User: The target is the lineage-specific thermal regulator protein from Planctomycetota.

Target sequence: MSGFDADLWRGSLEMMVLSALADGPKYGYLIQARLKESSGEKLSLQAGTLYPILHRLEASKLVKARWDEGTGRRRKWYELTAAGRKQLTHQVREWHSFVECIRGVLGSAFEPGMNPA

Starting antibody Fv, with the heavy chain (HC) and light chain (LC) each numbered sequentially: VH: EVQLQESGPSLVKPSQTLSLTCSVTGDSRTLYDLSWIRKFPGNKLEYMGYIHKSGNTNYHPSLKSRISITRDTSKNQYYLQLNSVTTEDTATYYCASLWKGVWGAGTTVTVSS VL: DIVLTQSPATLSVTPGDSVSLSCRASQSVQELLHWYQQKSHESPRLLIKYADELESGIPSRFSGSGSGTDFTLSINSVETEDFGMYFCQQLESTPYTFGGGTKLEIK

Modelled complex:
């Protein structure tokens, strides 16, 4: 949880984990790596945060998992289901609408003279 | 895939600014950050910093006061500036995508009177 | 700063020997460690990504293992083209760091 306030991340973590799986199946540590890379080190999910999310997604059938022994050690792959891809699209649309709503509420406070550095 | 190529002067005088360019060709859609690394005589590698796709930068603390990494997205080029160089900045300079493990060919820069 | 310590500094072998190179991190880097080969006057060549994933196009005689703080690069049946420098590199936290290298040379 480095880089941003945890409260800012809370509502987006499932969407971000789903997004990390959009281009194919991954082990948990590869999900962590993808999020660090794509966010410029701003999103460093710890195992204690990531795996509860993955379990919840699996229980909701948005992600499926299987064990893979092809590299000489047993690791759990996670893969986005068709329902998971649909949920990702929905969550991205909802997030976009939320940002536009907040932009309207913030008004001039959101404008360039108030942009974060 | 992605290809990286450094260019710039091979000789810079002390106290001047070292300026290098990294040109990116190939499929750069998943290139999230671009790093600069240098290799000193004696084969020691030092990470200098990166610029992320978002525009955010990260600099090695020892260089923070004199380094600048920028980019021009329209030219698919990235730039390194290192101010106030000394002979200890003599090195081979690389641009790289460290997450992908892809490096440019390197350019040797000598700092000498 | 995470310090990566490679050992041995130099490893002298005959082609056909099998060897192991060590990289130890001063704190956990999880699986976020790459292995590179660098020959004289060349740029680093990625061999192993994320501790144990063989990069496409790299011969299967190369393999990686480890996680956390202790990592190993193994070369089964060294070939003459394998002589050169080997570096580990961590991506756990900035500043990203490299090991001091192991030189693999002909005996």
């Amino acid at each position: 949880m480095s880089g941003f306030d945890a409260d800012l991340w809370r509502g987006s973590l499932e969407m971000m984990v789903l997004s990390a799986l959009a281009d194919g199946p991954k082990y948990g540590y590869l999900i962590q790596a993808r999020l660090k890379e794509s966010s410029g080190e701003k999103l460093s999910l710890q195992a204690g945060t990531l795996y509860p999310i993955l379990h919840r997604l699996e229980a909701s059938k948005l992600v499926k998992a299987r064990w893979d022994e092809g590299t000489g050690r047993r690791r759990k792959w996670y893969e986005l289901t068709a329902a998971g891809r649909k949920q990702l699209t929905h969550q991205v649309r909802e997030w976009h609408s939320f940002v536009e709503c907040i932009r309207g509420v913030l008004g001039s406070a959101f404008e360039p003279g108030m942009n974060p550095a | 895939e992605v290809q990286l190529q450094e260019s710039g002067p091979s000789l810079v005088k002390p106290s001047q600014t070292l300026s290098l360019t990294c040109s990116v060709t190939g499929d750069s859609r998943t290139l999230y950050d671009l790093s600069w690394i240098r290799k000193f005589p004696g084969n020691k590698l030092e990470y200098m910093g990166y610029i992320h796709k978002s525009g955010n930068t990260n600099y090695h603390p020892s260089l923070k006061s004199r380094i600048s990494i920028t980019r021009d997205t329209s030219k698919n080029q990235y730039y390194l500036q290192l101010n106030s160089v000394t002979t200890e900045d003599t090195a081979t300079y690389y641009c790289a995508s460290l997450w992908k493990g892809v490096w440019g060919a390197g350019t040797t820069v000598t700092v000498s009177s | 700063d995470i310090v990566l310590t490679q050992s041995p500094a130099t490893l002298s072998v005959t082609p056909g020997d099998s060897v192991s190179l060590s990289c130890r991190a001063s704190q956990s880097v999880q699986e976020l460690l790459h292995w590179y080969q660098q020959k004289s006057h060349e740029s680093p060549r990625l061999l192993i990504k994320y501790a144990d994933e063989l990069e496409s196009g790299i011969p299967s005689r190369f393999s990686g293992s480890g996680s956390g703080t202790d990592f190993t690069l193994s070369i089964n049946s060294v070939e003459t083209e394998d002589f050169g420098m080997y570096f580990c590199q961590q991506l756990e936290s900035t500043p990203y760091t490299f090991g001091g290298g192991t030189k693999l040379e002909i005996k």

All structures and binding effects here are computed predictions, not measurements.

Would LC E31R be expected to help or hurt the interaction with the target?

Advisor: Help, by prediction, so this design becomes the running best. In CDR-L1, Glu31 rests against target Tyr29. Arg31 keeps that contact and adds a hydrogen bond to Tyr29 from its own backbone, while HC Thr30 and Tyr32 reach target Asp23 and Arg34, respectively. Charge pairing does not explain the gain, since Arg31 lies near target Arg75. A longer, non-acidic side chain may simply sit better against the ring.

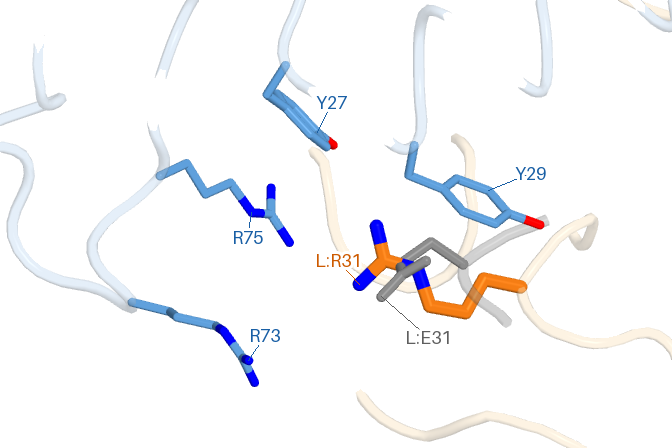
LC E31R beside target Tyr29 and Arg75, with the old side chain gray, the new one orange and target residues blue. The close-ups each come from a single predicted structure, whose polar contacts are dashed; the text follows the consensus of the predictions, so the two can differ.

User: How does LC L32I + LC D52E + LC S93R alter the modelled interaction?

Advisor: It is diminished, and the running best stands. Leu32 lies against target Tyr29, whereas Ile32 only grazes target Lys36. In CDR-L2, Glu52 keeps the salt bridge to target Arg75 and adds one to Arg73. Arg93 finds no lasting partner, where serine brushed target Glu41. The lost Tyr29 contact may outweigh the added charge pairing, but the three replacements cannot be separated.

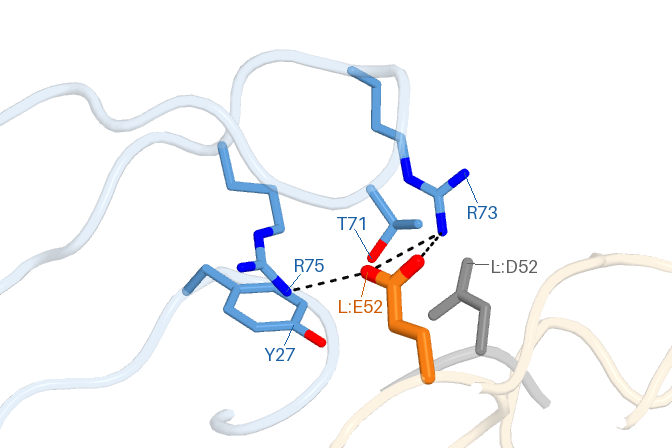
LC D52E with target Tyr27, Arg73 and Arg75.

User: What is the predicted net effect of HC Y32N + LC R31E + LC E53W?

Advisor: A large net loss in binding, so none is kept. In CDR-H1, Tyr32 spans target Arg34, Glu37 and Ser38, while Asn32 touches and hydrogen-bonds only Glu37. LC Glu31 gains a salt bridge to target Arg73 but loses the backbone bond to Tyr29. LC Trp53 trades a hydrogen bond to target Tyr27 for contact with Tyr27 and Trp77. Reversing the earlier favorable replacement plausibly contributes, though this design does not isolate it.

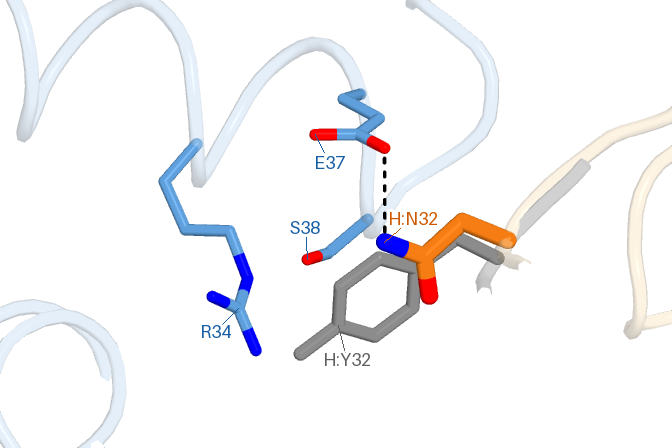
HC Y32N with target Arg34, Glu37 and Ser38.

User: Is predicted binding impaired by LC Q30N?

Advisor: No, it's preserved, and the running best is unchanged. Both Gln30 and the shorter Asn30 merely skim target Tyr29, so shortening this CDR-L1 amide probably removes little of value.

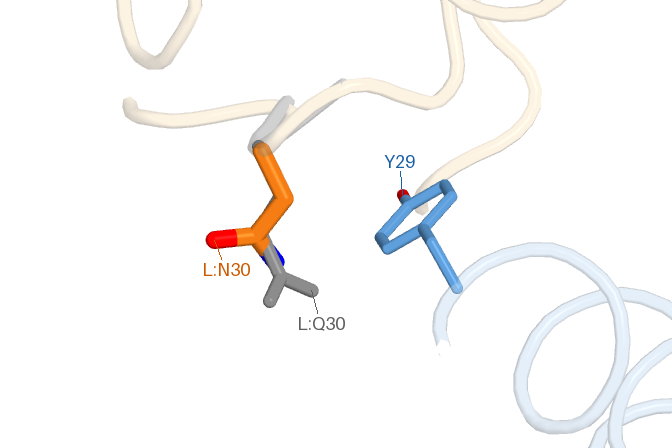
LC Q30N next to target Tyr29.

User: If LC Y50E were made, would binding be expected to suffer?

Advisor: Yes, it is predicted to suffer badly, and Tyr50 stays. This CDR-L2 ring covers Leu30 and Ala33 on the target's helix. Glu50 still touches Leu30 and forms a salt bridge with target Arg34, but leaves Ala33. A carboxylate is costly to strip of water, and it is likely a poor substitute for an aromatic ring over this nonpolar patch.

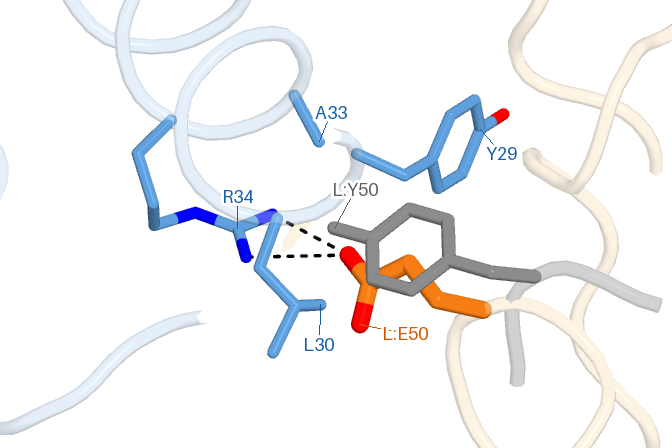
LC Y50E with target Leu30, Ala33 and Arg34.

User: Would HC T30S help or hurt in the models?

Advisor: Neither, really, so threonine remains. In CDR-H1, Thr30 touches Asp23 in a target loop, while serine, lacking the methyl group, makes no consistent contact. That contact appears dispensable.

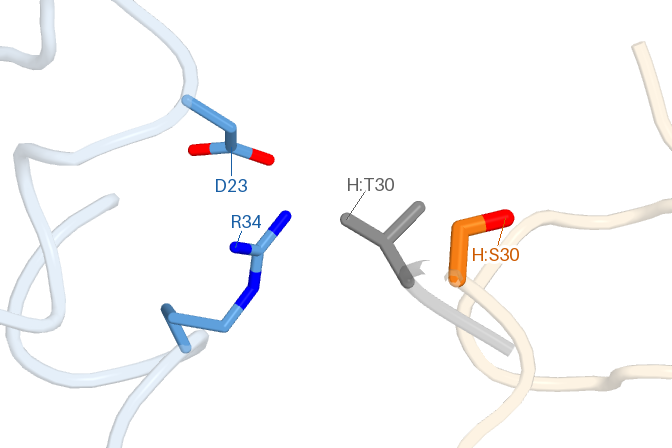
HC T30S near target Asp23 and Arg34.

User: How does HC H52Q alter the computed interaction?

Advisor: It is diminished, and histidine is retained. From CDR-H2, His52 hydrogen-bonds to the backbone of target Glu37, Ser38 and Gly40, where the helix gives way to a loop. Gln52 keeps the bonds to Glu37 and Gly40 but misses Ser38. The rigid imidazole probably fits this cluster of backbone groups better than a flexible amide does.

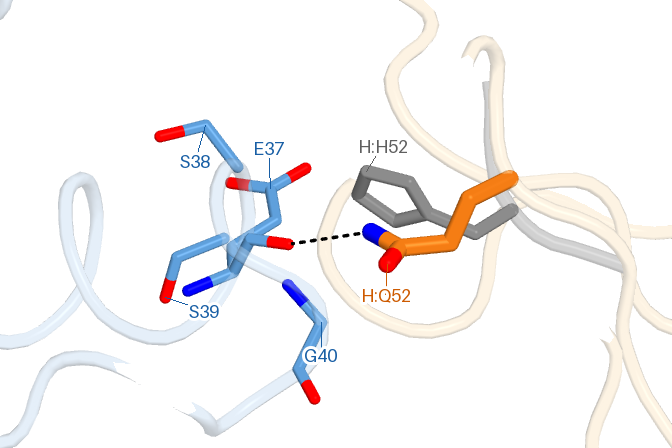
HC H52Q with target Glu37, Ser38, Ser39 and Gly40.

User: What net effect is predicted for LC R31L?

Advisor: Essentially none, and Arg31 stays in the running best. Leu31 gives up the backbone bond to target Tyr29, but lies against both Tyr27 and Tyr29 and puts no positive charge near target Arg75. These effects may cancel. The position evidently needs no positive charge, which fits the idea that arginine's hydrocarbon stretch is useful against the ring.

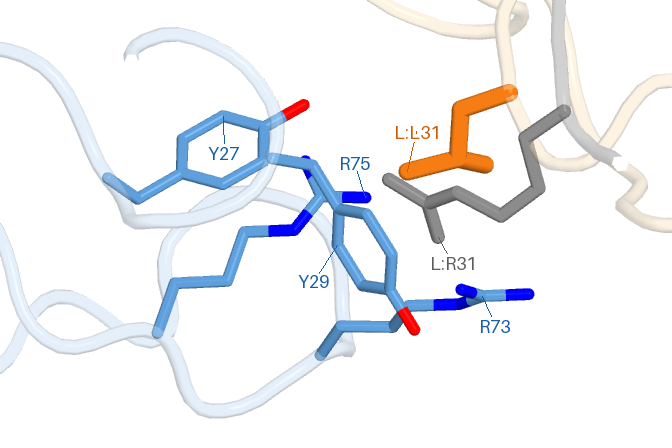
LC R31L with target Tyr27, Tyr29, Arg73 and Arg75.

User: Is modelled binding impaired by HC D33Y?

Advisor: Not at all; it's enhanced, and this design is the new running best. In CDR-H1, Asp33 hardly reaches target Glu37. Tyr33 lies across Glu37, Gly40 and Glu41, and hydrogen-bonds to both the backbone and side chain of Glu41. HC Trp99 also picks up Glu41, though it leaves target Ala33. The gain likely comes from replacing an acid near two glutamates with a ring that fills space and donates a hydrogen bond.

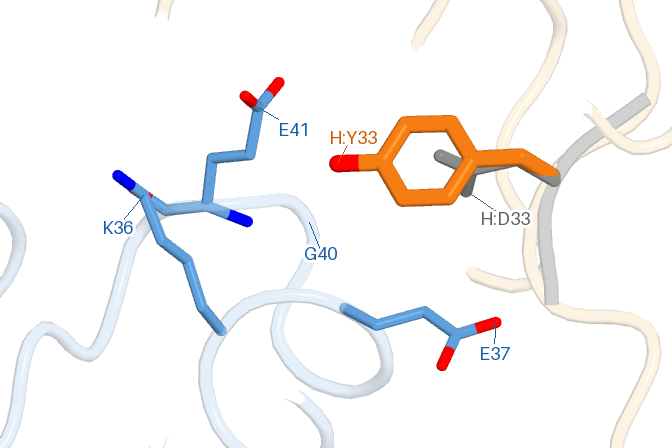
HC D33Y with target Glu37, Gly40 and Glu41.

User: If HC Y33H were made, would predicted binding suffer?

Advisor: No, it would hold steady, and Tyr33 is carried on. His33 loses target Gly40 and the bond to the Glu41 backbone, but still touches Glu37 and Glu41 and bonds to the latter's side chain. HC Tyr50 and Trp99 add hydrogen bonds to Glu41, perhaps compensating. Either ring seems to serve.

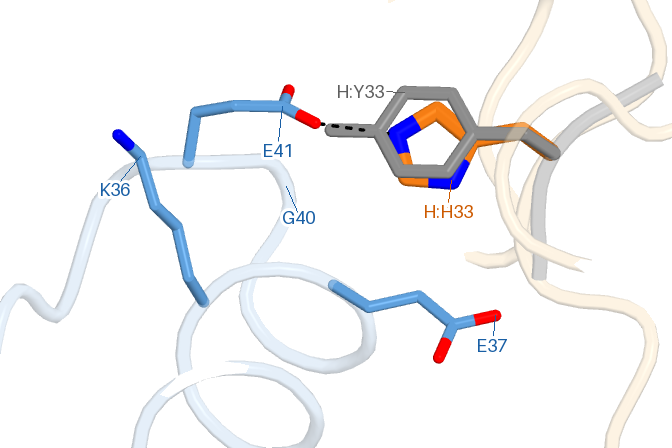
HC Y33H with target Glu37, Gly40 and Glu41.

User: Would LC Q30E + LC E53I + LC Y96R be expected to help or hurt?

Advisor: Help, in the prediction, and all three enter the running best. Glu30 touches and hydrogen-bonds target Tyr29, which glutamine only skimmed. Ile53 exchanges a hydrogen bond to target Tyr27 for nonpolar contact with Trp77 on a strand. In CDR-L3, Arg96 turns tyrosine's hydrogen bond with target Glu41 into a salt bridge. LC Leu32 and Glu92 both let go of target Lys36. Each replacement is chemically sensible, but none can be credited alone.

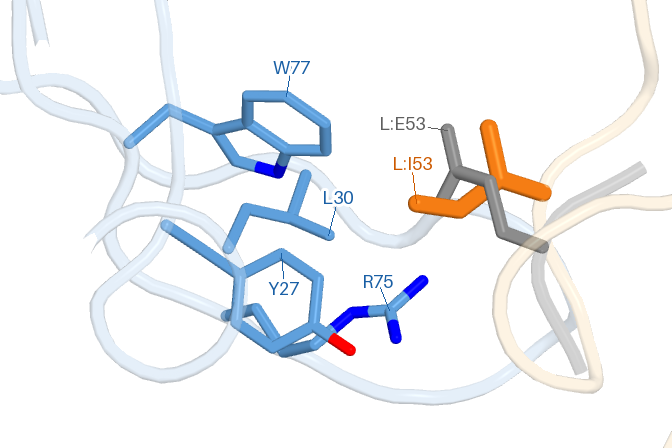
LC E53I with target Tyr27, Leu30, Arg75 and Trp77.

User: How does HC W99K alter the predicted interaction?

Advisor: It is greatly diminished, so tryptophan stays. In CDR-H3, Trp99 spreads over target Lys36, Glu37 and Glu41. Lys99 touches only Glu37 and forms no salt bridge, despite the nearby acids. HC His52 also loses its bond to target Ser38, and LC Arg31 its bond to Tyr29. The broad indole probably seats the whole interface in a way that a slender chain cannot.

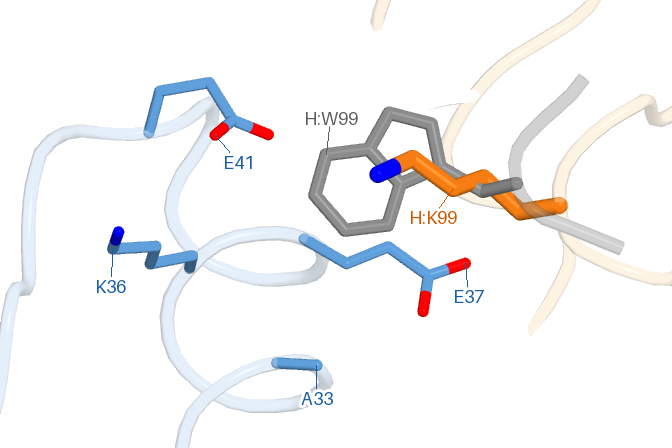
HC W99K with target Lys36, Glu37 and Glu41.

User: What is the computed net effect of LC L32V?

Advisor: A net loss in binding, and Leu32 is kept. Leucine rests on target Tyr29, which the shorter valine scarcely reaches. Neighboring LC Glu30 and Arg31 also lose their hydrogen bonds to Tyr29, although LC Tyr50 gains contact with it and LC Glu92 pairs again with target Lys36. Isoleucine lost the same Tyr29 contact earlier, suggesting that leucine's shape suits this spot better than a beta-branched one.

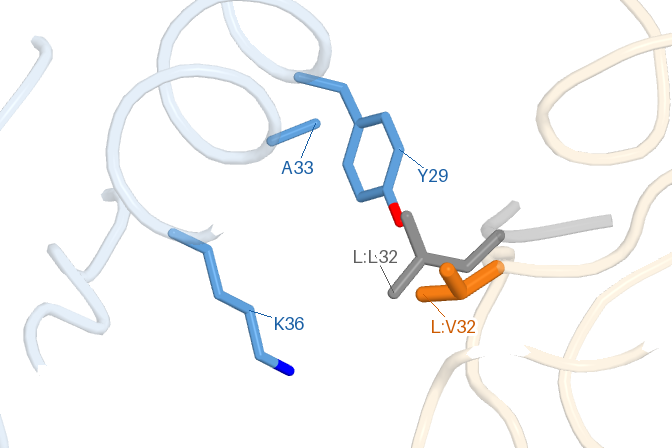
LC L32V with target Tyr29, Ala33 and Lys36.

User: Is predicted binding impaired by LC I53L?

Advisor: No, it's preserved, and the running best keeps Ile53. Isoleucine touches target Trp77, and leucine adds Tyr27 and Leu30, while LC Glu30 loses some contact with target Tyr29. The wider reach brings no clear gain, so either aliphatic shape seems adequate.

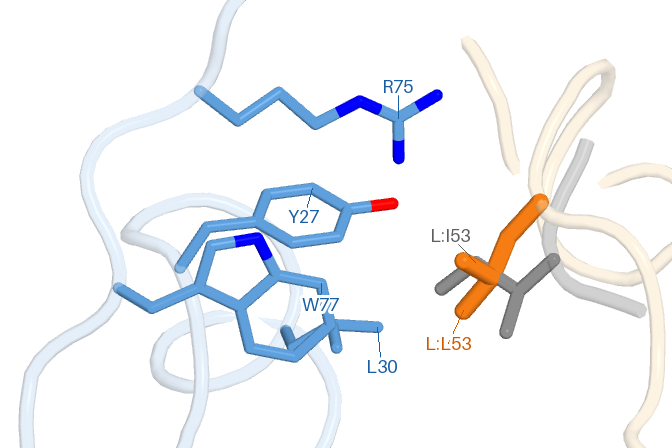
LC I53L with target Tyr27, Leu30 and Trp77.

User: If HC Y32N were made alone, would modelled binding suffer?

Advisor: No, it would hold steady, and Tyr32 remains. Tyrosine lies against target Glu37 and Ser38. Asn32 loses Ser38 but hydrogen-bonds to Glu37, and HC Lys100 gains a salt bridge to Glu37, albeit near target Arg34. This hints that the large loss with HC Y32N + LC R31E + LC E53W came from the LC replacements, though the background has since changed.

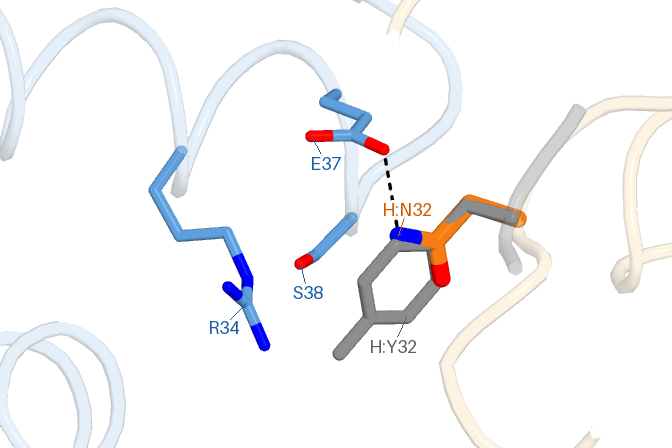
HC Y32N with target Arg34, Glu37 and Ser38.

User: Would HC Y32K help or hurt in the models?

Advisor: Hurt, so it is not adopted. Lys32 touches target Glu37 without forming a salt bridge, loses Ser38 and brings its charge close to target Arg34. Farther away, LC Glu30 comes off target Tyr29. Since neutral asparagine also loses Ser38 and is tolerated, repulsion from Arg34 is a plausible cause.

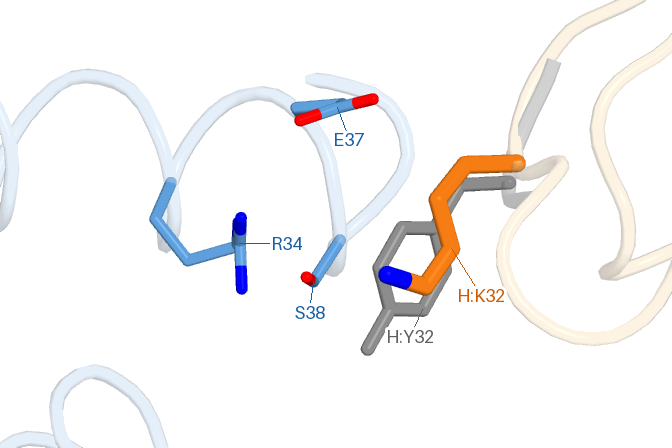
HC Y32K with target Arg34, Glu37 and Ser38.

User: Which design is best overall?

Advisor: The one carrying HC D33Y + LC Q30E + LC E31R + LC E53I + LC Y96R. It is predicted to bind far better than the start, with a confidently modelled interface.

Its sequence: VH: EVQLQESGPSLVKPSQTLSLTCSVTGDSRTLYYLSWIRKFPGNKLEYMGYIHKSGNTNYHPSLKSRISITRDTSKNQYYLQLNSVTTEDTATYYCASLWKGVWGAGTTVTVSS VL: DIVLTQSPATLSVTPGDSVSLSCRASQSVERLLHWYQQKSHESPRLLIKYADILESGIPSRFSGSGSGTDFTLSINSVETEDFGMYFCQQLESTPRTFGGGTKLEIK

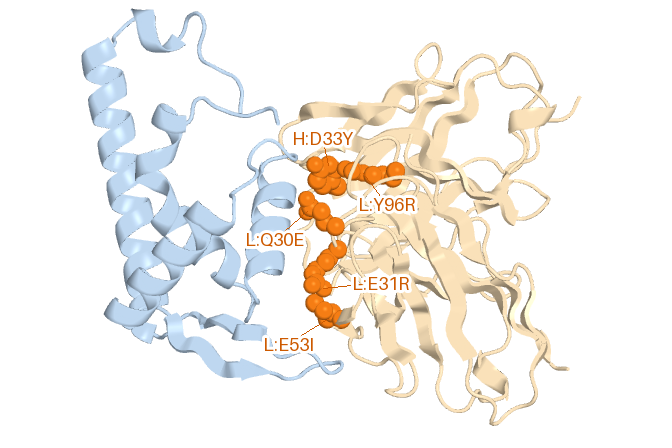
The whole final complex, with the target pale blue, the binder pale orange and side chains that differ from the start as orange spheres.

User: What does this target want from a binder?

Advisor: The predictions favor rings over the helix and the loop after it: HC Trp99 across target Lys36, Glu37 and Glu41, and LC Tyr50 over target Leu30 and Ala33. They also favor histidine at HC 52 to bond the target backbone at the helix end, and a hydrogen-bonding ring, tyrosine or histidine, at HC 33 facing target Glu41.

Around target Tyr29, they favor leucine at LC 32 and arginine or leucine at LC 31. LC Glu30 on target Tyr29, LC Ile53 on Trp77 and LC Arg96 on Glu41 are supported only as a group, with leucine equally acceptable at LC 53. HC 30 tolerates serine, and HC 32 asparagine.

The models argue against acids at HC 33 and LC 31, lysine at HC 32 beside target Arg34, and valine at LC 32. The costliest single replacements swap HC Trp99 or LC Tyr50 for a charged side chain, even where a new salt bridge forms.